# Substitutions in a nanobody against a Clp R domain

The site on this Clp R domain-containing protein from Actinomycetota posed a mixed chemical problem. Hydrophobic side chains on its helices and loops lay among arginines, lysine and acidic residues, so a binder had to cover greasy surface without stranding the charges beside it.

Target sequence: MFERFTEGARQVVVLAQDEARKLCHHYIGTEHLLLGLLVEGRGPAAQVLDERGLRAADLRRRILLIVGGEGLDPEALATLGIDLDEVRRATESAFGPGALDSTGRKPPTGHIPFTPRAKKVLELSLREAQRLQHGSIGTGHILLGLIREGKGVAAKVLADVGCDLDGLRDDITRMIEPTTE

Starting nanobody (VHH, 124 residues): QVQLVESGGGLVQAGGSLTLSCVASGRLFELLTMGWFRQAPGKEREFVAAISGITGSTNYADSVKGRFTISRDDAKNTVYLQMNSLKPEETAVYYCAASESVTVSPRDRDYDYWGQGTQVTVSS

Computed backbone of the complex, before any changes:
Amino acid sequence: MFERFTEGARQVVVLAQDEARKLCHHYIGTEHLLLGLLVEGRGPAAQVLDERGLRAADLRRRILLIVGGEGLDPEALATLGIDLDEVRRATESAFGPGALDSTGRKPPTGHIPFTPRAKKVLELSLREAQRLQHGSIGTGHILLGLIREGKGVAAKVLADVGCDLDGLRDDITRMIEPTTE
Amino acid sequence: QVQLVESGGGLVQAGGSLTLSCVASGRLFELLTMGWFRQAPGKEREFVAAISGITGSTNYADSVKGRFTISRDDAKNTVYLQMNSLKPEETAVYYCAASESVTVSPRDRDYDYWGQGTQVTVSS
Repeated sequence: MFERFTEGARQVVVLAQDEARKLCHHYIGTEHLLLGLLVEGRGPAAQVLDERGLRAADLRRRILLIVGGEGLDPEALATLGIDLDEVRRATESAFGPGALDSTGRKPPTGHIPFTPRAKKVLELSLREAQRLQHGSIGTGHILLGLIREGKGVAAKVLADVGCDLDGLRDDITRMIEPTTE
Repeated sequence: QVQLVESGGGLVQAGGSLTLSCVASGRLFELLTMGWFRQAPGKEREFVAAISGITGSTNYADSVKGRFTISRDDAKNTVYLQMNSLKPEETAVYYCAASESVTVSPRDRDYDYWGQGTQVTVSS
């Protein structure tokens, strides 16, 4: 009815913001939500990802290879589902004119906006909780939303490491549904 | 914790317009559902409008549909209530509210944080 993020799911979002800041990214993308799931480390999403050998350090490296040092490559931005003018406007609204023009720029301070695809992941996590008739949105639902979104940097990273997304979806669904035995 | 500060209240003539603002402190404003409630003297607090941060879905009390518009600016941690065609019976203290629920609700018990309110007075 009035679904809420669990404390673990809220922590994932906090950690995603922290990961974006550490990478000197001025946005929270699907890739940062994926890192947040792994760094949070305690919920069902982390457990399923860990069982598949996914490690935050390896994914962080792959993320940097995709988005590069500046994160402004048009192909990478299309993978994020971001219009370059929107990213510039959001970043410059938060950090002032010219924030995106600095090579070797410092970590952002203050508000870091979600990309449209990351916001879609969070919306889809609500839809997954509703579909499963769960009253709360946990880390497993965020992982399901991330898989369902399917087109962001997180999805590309998972595909690049050969992750079986159908199997991942089945494993996390099984873990967060009640056992019928 | 989330702290909410309303502004923009005041005196306005019937038929007039007014925009209320509410600035939220704290992290993760985008995850909050923001709402407006109002309370006239001697009456119970009633729902006006709400907007989800995650879905963008809105809900309006029937009495204000078509005249009031809720919106939000996540970069400024701010929710707005644009009130048009105001009526004298809409004189009340208007409260900003926030819920950690990602869905909109018309019930004040579903909101976790509240502002101190701003007075709106609609004169004849």

All structures and binding effects here were computed, and none was measured. Residues are numbered sequentially along each chain, with no antibody numbering scheme. A script chose each substitution and applied it to the baseline, meaning the best design up to that point.

## Ser101 to Pro

Ser101, in the binder's CDR3, lay against target Phe2 and hydrogen-bonded to the backbone of target Glu3. With proline there, predicted affinity was far lower. The mutant could not be placed reliably on the target. Proline lacks both a hydroxyl and a backbone NH, and it restricts the loop, any of which could have mattered.

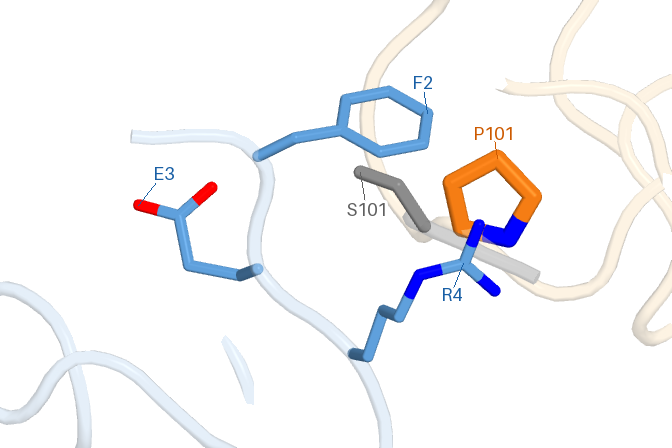
Ser101 to Pro near target Phe2, Glu3 and Arg4, with the old side chain gray, the new one orange and target residues blue. Dashes in these pictures mark polar contacts in a single prediction; the text goes by what most predictions agree on, which may be fewer bonds.

## Leu31 to Tyr

In CDR1, Leu31 rested on target Phe5 and Val13. The tyrosine mutant scored far below the baseline. It touched the same residues, so the contacts alone did not explain the drop. A large, polar-tipped ring may have fitted this hydrophobic spot poorly.

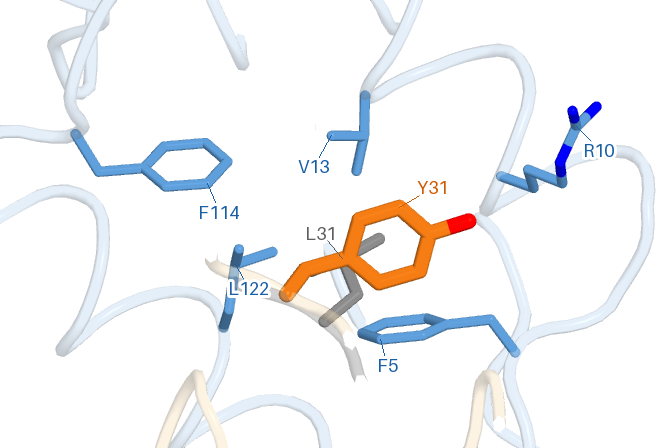
Leu31 to Tyr among target Phe5, Arg10, Val13, Phe114 and Leu122.

## Leu28 to Trp

Leu28, also in CDR1, covered Arg10, Val13 and Val14 on a target helix. Tryptophan left predicted affinity about the same, and leucine stayed. The indole met only Arg10, while binder Leu31 gained contact with that arginine and binder Arg27 rearranged its hydrogen bonds. Small gains and losses probably cancelled.

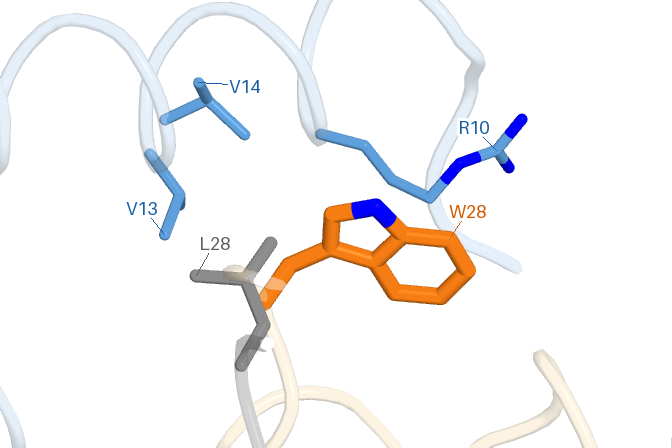
Leu28 to Trp beside target Arg10, Val13 and Val14.

## Val102 to Pro

Val102 in CDR3 made a backbone-to-backbone hydrogen bond with target Glu3 and packed against Glu3, Phe5, Leu126 and Ile137. The mutant scored level with the baseline and was not kept. However, it docked differently, with proline against target Gln17, Ile28 and Phe114. The tie therefore said little about whether proline suited the original arrangement.

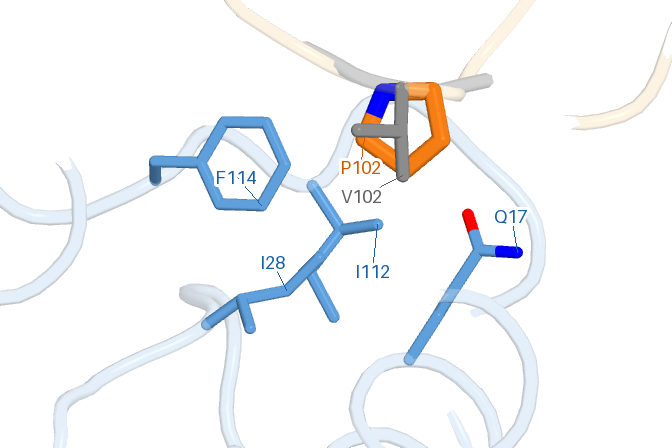
Val102 to Pro near target Gln17, Ile28, Ile112 and Phe114, with the old binder laid onto the new pose.

## Ser105 to Ala

Further along CDR3, Ser105 touched target Phe2. The modelled interaction was essentially unchanged by alanine, so the baseline stood. Alanine kept the Phe2 contact, suggesting that the hydroxyl contributed little.

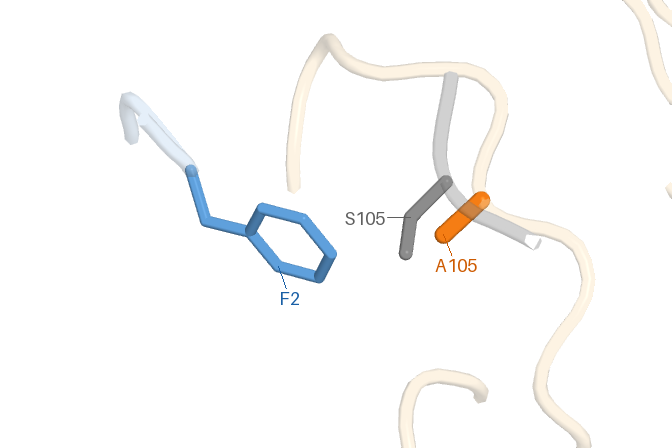
Ser105 to Ala next to target Phe2.

## Leu28 to Tyr

This substitution again replaced the binder leucine lying across target Arg10, Val13 and Val14. Predicted affinity hardly moved, and leucine was retained. Like tryptophan, tyrosine contacted only Arg10, and binder Leu31 picked up target Arg10 and Leu122. The position seemed to tolerate aromatic rings without profiting from them.

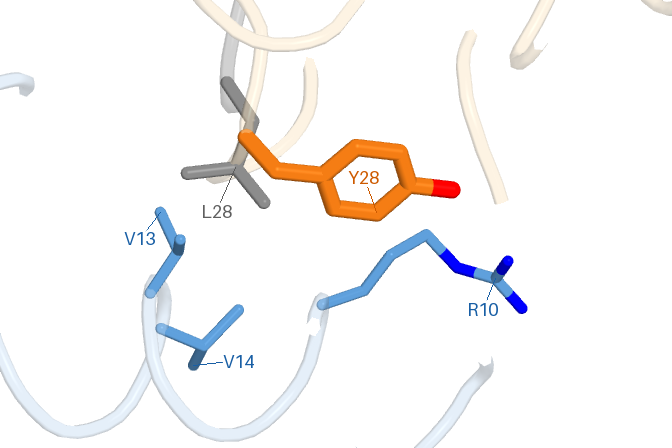
Leu28 to Tyr beside target Arg10, Val13 and Val14.

## Leu31 to Val

Here the binder leucine on target Phe5 and Val13 was shortened. The mutant was predicted to bind more weakly. Valine kept Phe5 but touched Phe114 in place of Val13, and binder Arg27 lost a hydrogen bond to target Gln17. Together with the tyrosine result, this suggested a spot matched to leucine's size and shape.

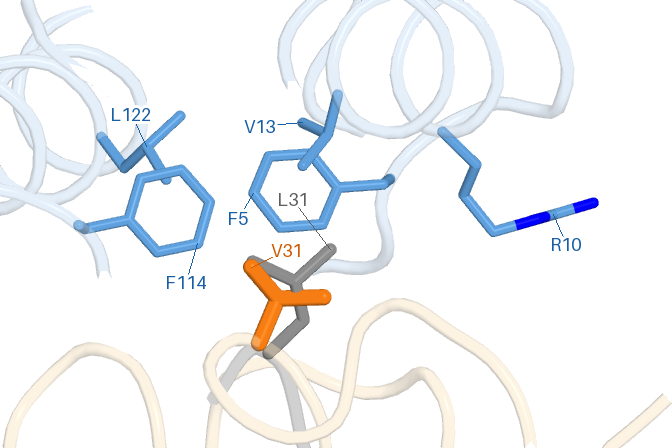
Leu31 to Val among target Phe5, Arg10, Val13, Phe114 and Leu122.

## Asp110 to Lys

Asp110 in CDR3 sat against target Phe2. Reversing its charge gave higher predicted affinity, and this mutant became the baseline.

Lysine still touched Phe2 and formed no salt bridge of its own with the target. Elsewhere, binder Glu100 gained a salt bridge with target Arg4, binder Ser101 met the same arginine, and the backbone of framework Asp74 bonded to target His111. The contacts of binder Arg27 with Gln17 and Val102 with Ile137 were reduced or lost. Lysine's longer hydrocarbon stem may have suited the phenyl ring better than a carboxylate did, or the benefit may have come indirectly as the loop resettled.

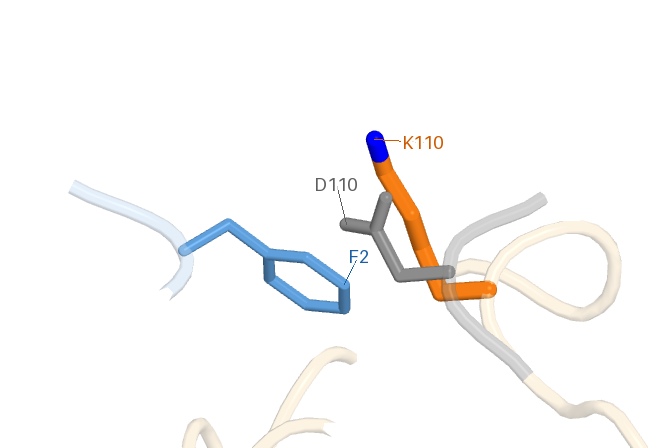
Asp110 to Lys next to target Phe2.

## Glu100 to Tyr

In the Lys110 baseline, Glu100 of CDR3 formed salt bridges with target Arg4 and Arg10. With tyrosine, the modelled interaction got much stronger, and the substitution was carried forward.

Tyr100 packed against target Phe5 and Arg10, and its backbone hydrogen-bonded to that of Phe5. Binder Leu31 also reached Arg10 and binder Arg27 regained its Gln17 bond, although framework Asp74 lost its links to target His111 and Lys119. Exposed salt bridges often yield little because water competes for both charges. A ring lying against arginine, together with backbone pairing, was probably worth more.

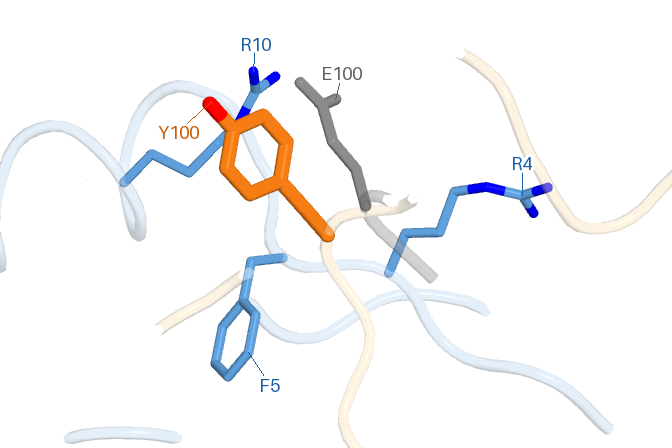
Glu100 to Tyr with target Arg4, Phe5 and Arg10.

## Pro106 to Gly

Pro106 in CDR3 had no consistent contact with the target. The glycine mutant scored about even with the baseline and was set aside. Glycine made no lasting contact either, and the loop apparently did not depend on proline's rigidity.

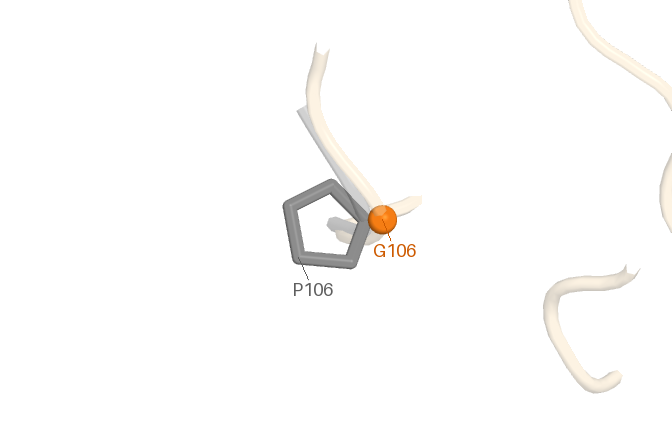
Pro106 to Gly, with no target residue close enough to draw.

## Val102 to Gly

By this stage, binder Val102 packed against target Phe5 and Leu126 but no longer had its backbone bond to Glu3. The glycine mutant was predicted to bind more tightly and took over as the baseline.

Gly102 restored the backbone pairing with Glu3, and neighboring Thr103 bonded to the backbone of target Met1. Ile54 in CDR2 left target Glu123 and took up Phe5 and Leu126, the surface valine had covered. Removing the branched side chain probably let CDR3 settle along the target's N-terminus while another residue supplied the hydrophobic packing.

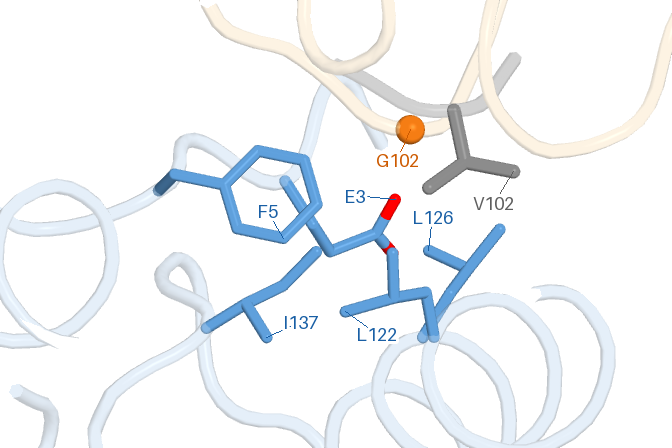
Val102 to Gly near target Glu3, Phe5, Leu122, Leu126 and Ile137.

## Thr33 to Ile

Thr33 in CDR1 only grazed target Phe2. Predicted affinity was much lower with isoleucine. The new side chain found no stable target contact, and binder Thr103 lost both its Met1 hydrogen bond and its packing on Leu126. The damage looked indirect: extra bulk, or the missing hydroxyl, may have disturbed the support for CDR3.

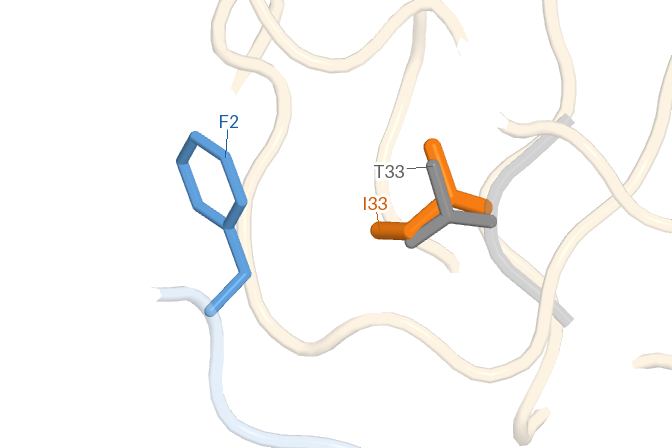
Thr33 to Ile near target Phe2.

## Asp112 to Ala

Asp112, near the end of CDR3, formed a salt bridge with target Arg4. Alanine made no appreciable difference to predicted affinity, and aspartate remained. The bridge vanished with nothing in its place, which implied that it had contributed little.

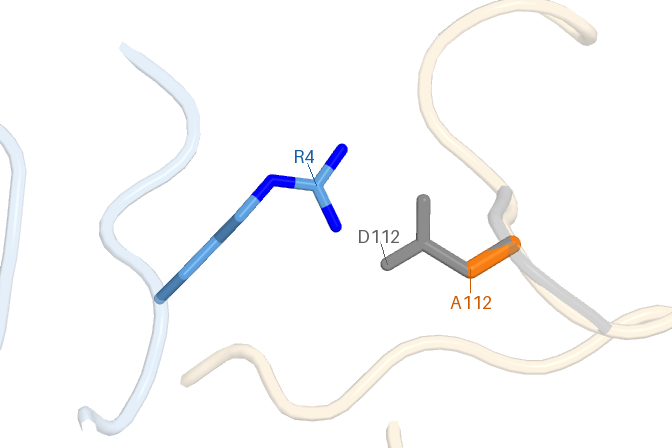
Asp112 to Ala near target Arg4.

## Tyr100 to Phe

Binder Tyr100 lay against target Arg10 and paired with the backbone of Phe5. Phenylalanine scored on a par with it, so tyrosine stayed. Both interactions survived, suggesting that the ring mattered and the hydroxyl was dispensable.

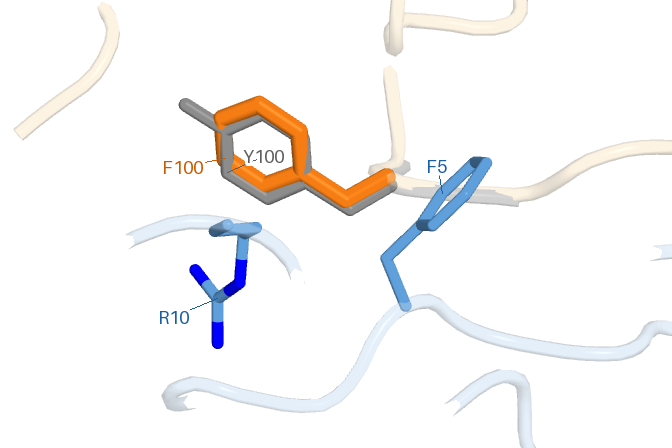
Tyr100 to Phe with target Phe5 and Arg10.

## Tyr100 to Arg

The same tyrosine, with its Arg10 packing and Phe5 backbone bond, was next replaced by arginine. This mutant was predicted to bind far more weakly. No dependable pose emerged, so its contacts could not be read. A positive charge near target Arg4 and Arg10 was probably repelled, in a place that had accepted glutamate and preferred a neutral ring.

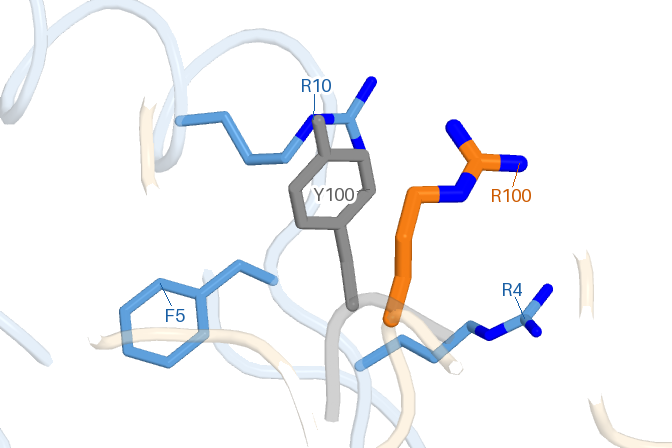
Tyr100 to Arg near target Arg4, Phe5 and Arg10.

## Tyr111 to Pro

Tyr111 in CDR3 made only marginal contact with target Phe2. The modelled interaction got weaker with proline, which itself stayed clear of the target. Binder Gly102 and Thr103 lost their bonds to the target backbone, and Lys110 came off Phe2. Proline likely altered the shape of the loop that held them in place.

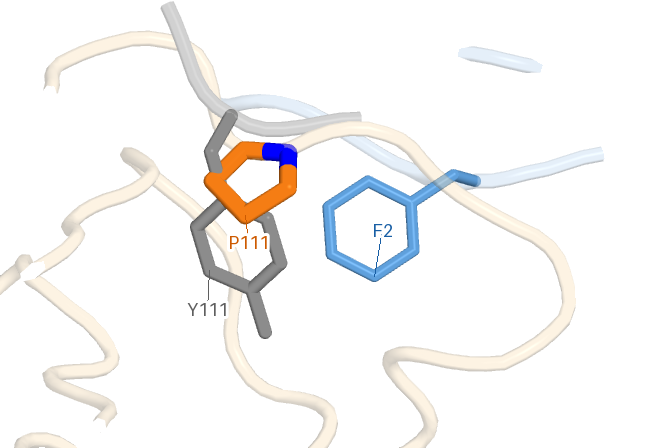
Tyr111 to Pro near target Phe2.

## Thr55 to Asp

Thr55 in CDR2 brushed target Glu123, Leu126 and Arg127. Predicted affinity was similar with aspartate, and the substitution was not adopted. Asp55 formed a salt bridge with Arg127 but also lay against Glu123, whose like charge may have offset the attraction.

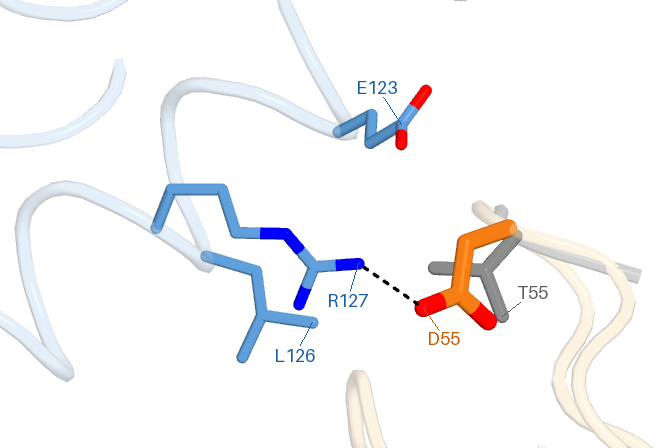
Thr55 to Asp beside target Glu123, Leu126 and Arg127.

## Asp112 to Arg

This substitution reversed the charge of the binder aspartate paired with target Arg4. The mutant scored about the same as the baseline, which stayed in place. Arg112 made no persistent target contact and could presumably point into solvent. As with alanine, losing the bridge had no evident cost.

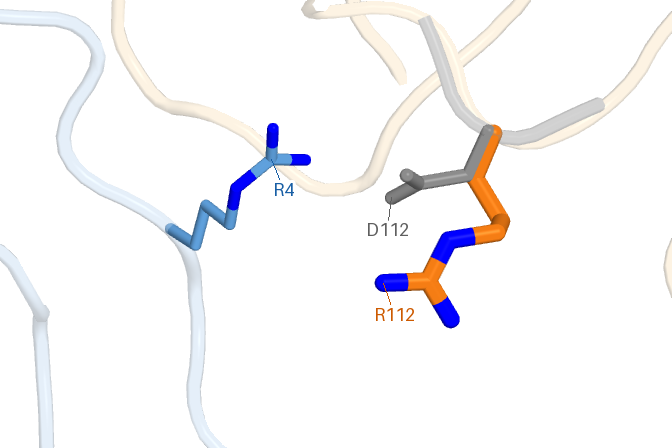
Asp112 to Arg near target Arg4.

## The resulting design

The best design carried Asp110 to Lys, Glu100 to Tyr and Val102 to Gly, all in CDR3. Its interface was modelled with confidence, and its predicted affinity was far higher than that of the starting nanobody.

Final sequence: QVQLVESGGGLVQAGGSLTLSCVASGRLFELLTMGWFRQAPGKEREFVAAISGITGSTNYADSVKGRFTISRDDAKNTVYLQMNSLKPEETAVYYCAASYSGTVSPRDRKYDYWGQGTQVTVSS

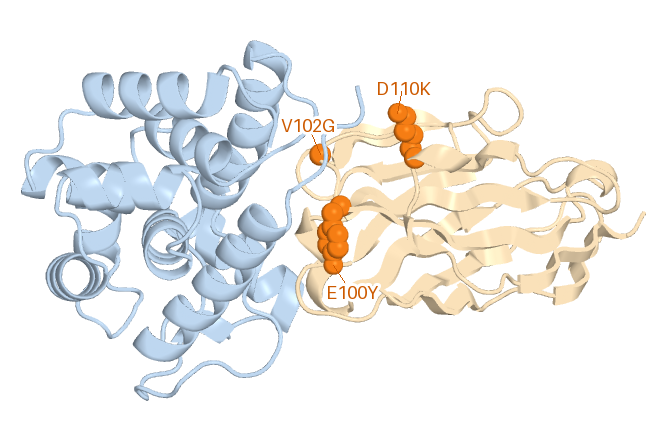
The whole final complex, with the target pale blue, the binder pale orange and side chains that differ from the start as orange spheres.

## What this target wants from a binder

The predictions favored a CDR3 that followed the target's N-terminal backbone, with binder positions 100 to 103 hydrogen-bonding to Phe5, Glu3 and Met1. That stretch did best with a neutral aromatic ring at 100 against target Arg10, serine at 101 and glycine at 102. At binder position 110, beside target Phe2, lysine was preferred to aspartate.

Hydrophobic packing completed the modelled interface. Binder Leu31 covered target Phe5 and Val13 and outperformed both a larger and a smaller replacement, whereas position 28 accepted leucine or an aromatic. Binder Ile54 on target Phe5, Leu122 and Leu126, and binder Arg27 at target Gln17 and Asp18, also took part but were never varied.

Salt bridges from binder positions 55 and 112 brought no clear predicted benefit. The predictions argued against arginine at 100, proline at 101 or 111, and isoleucine at 33. Binder residues 33 and 111 hardly touched the target, yet both appeared to help hold CDR3 against it.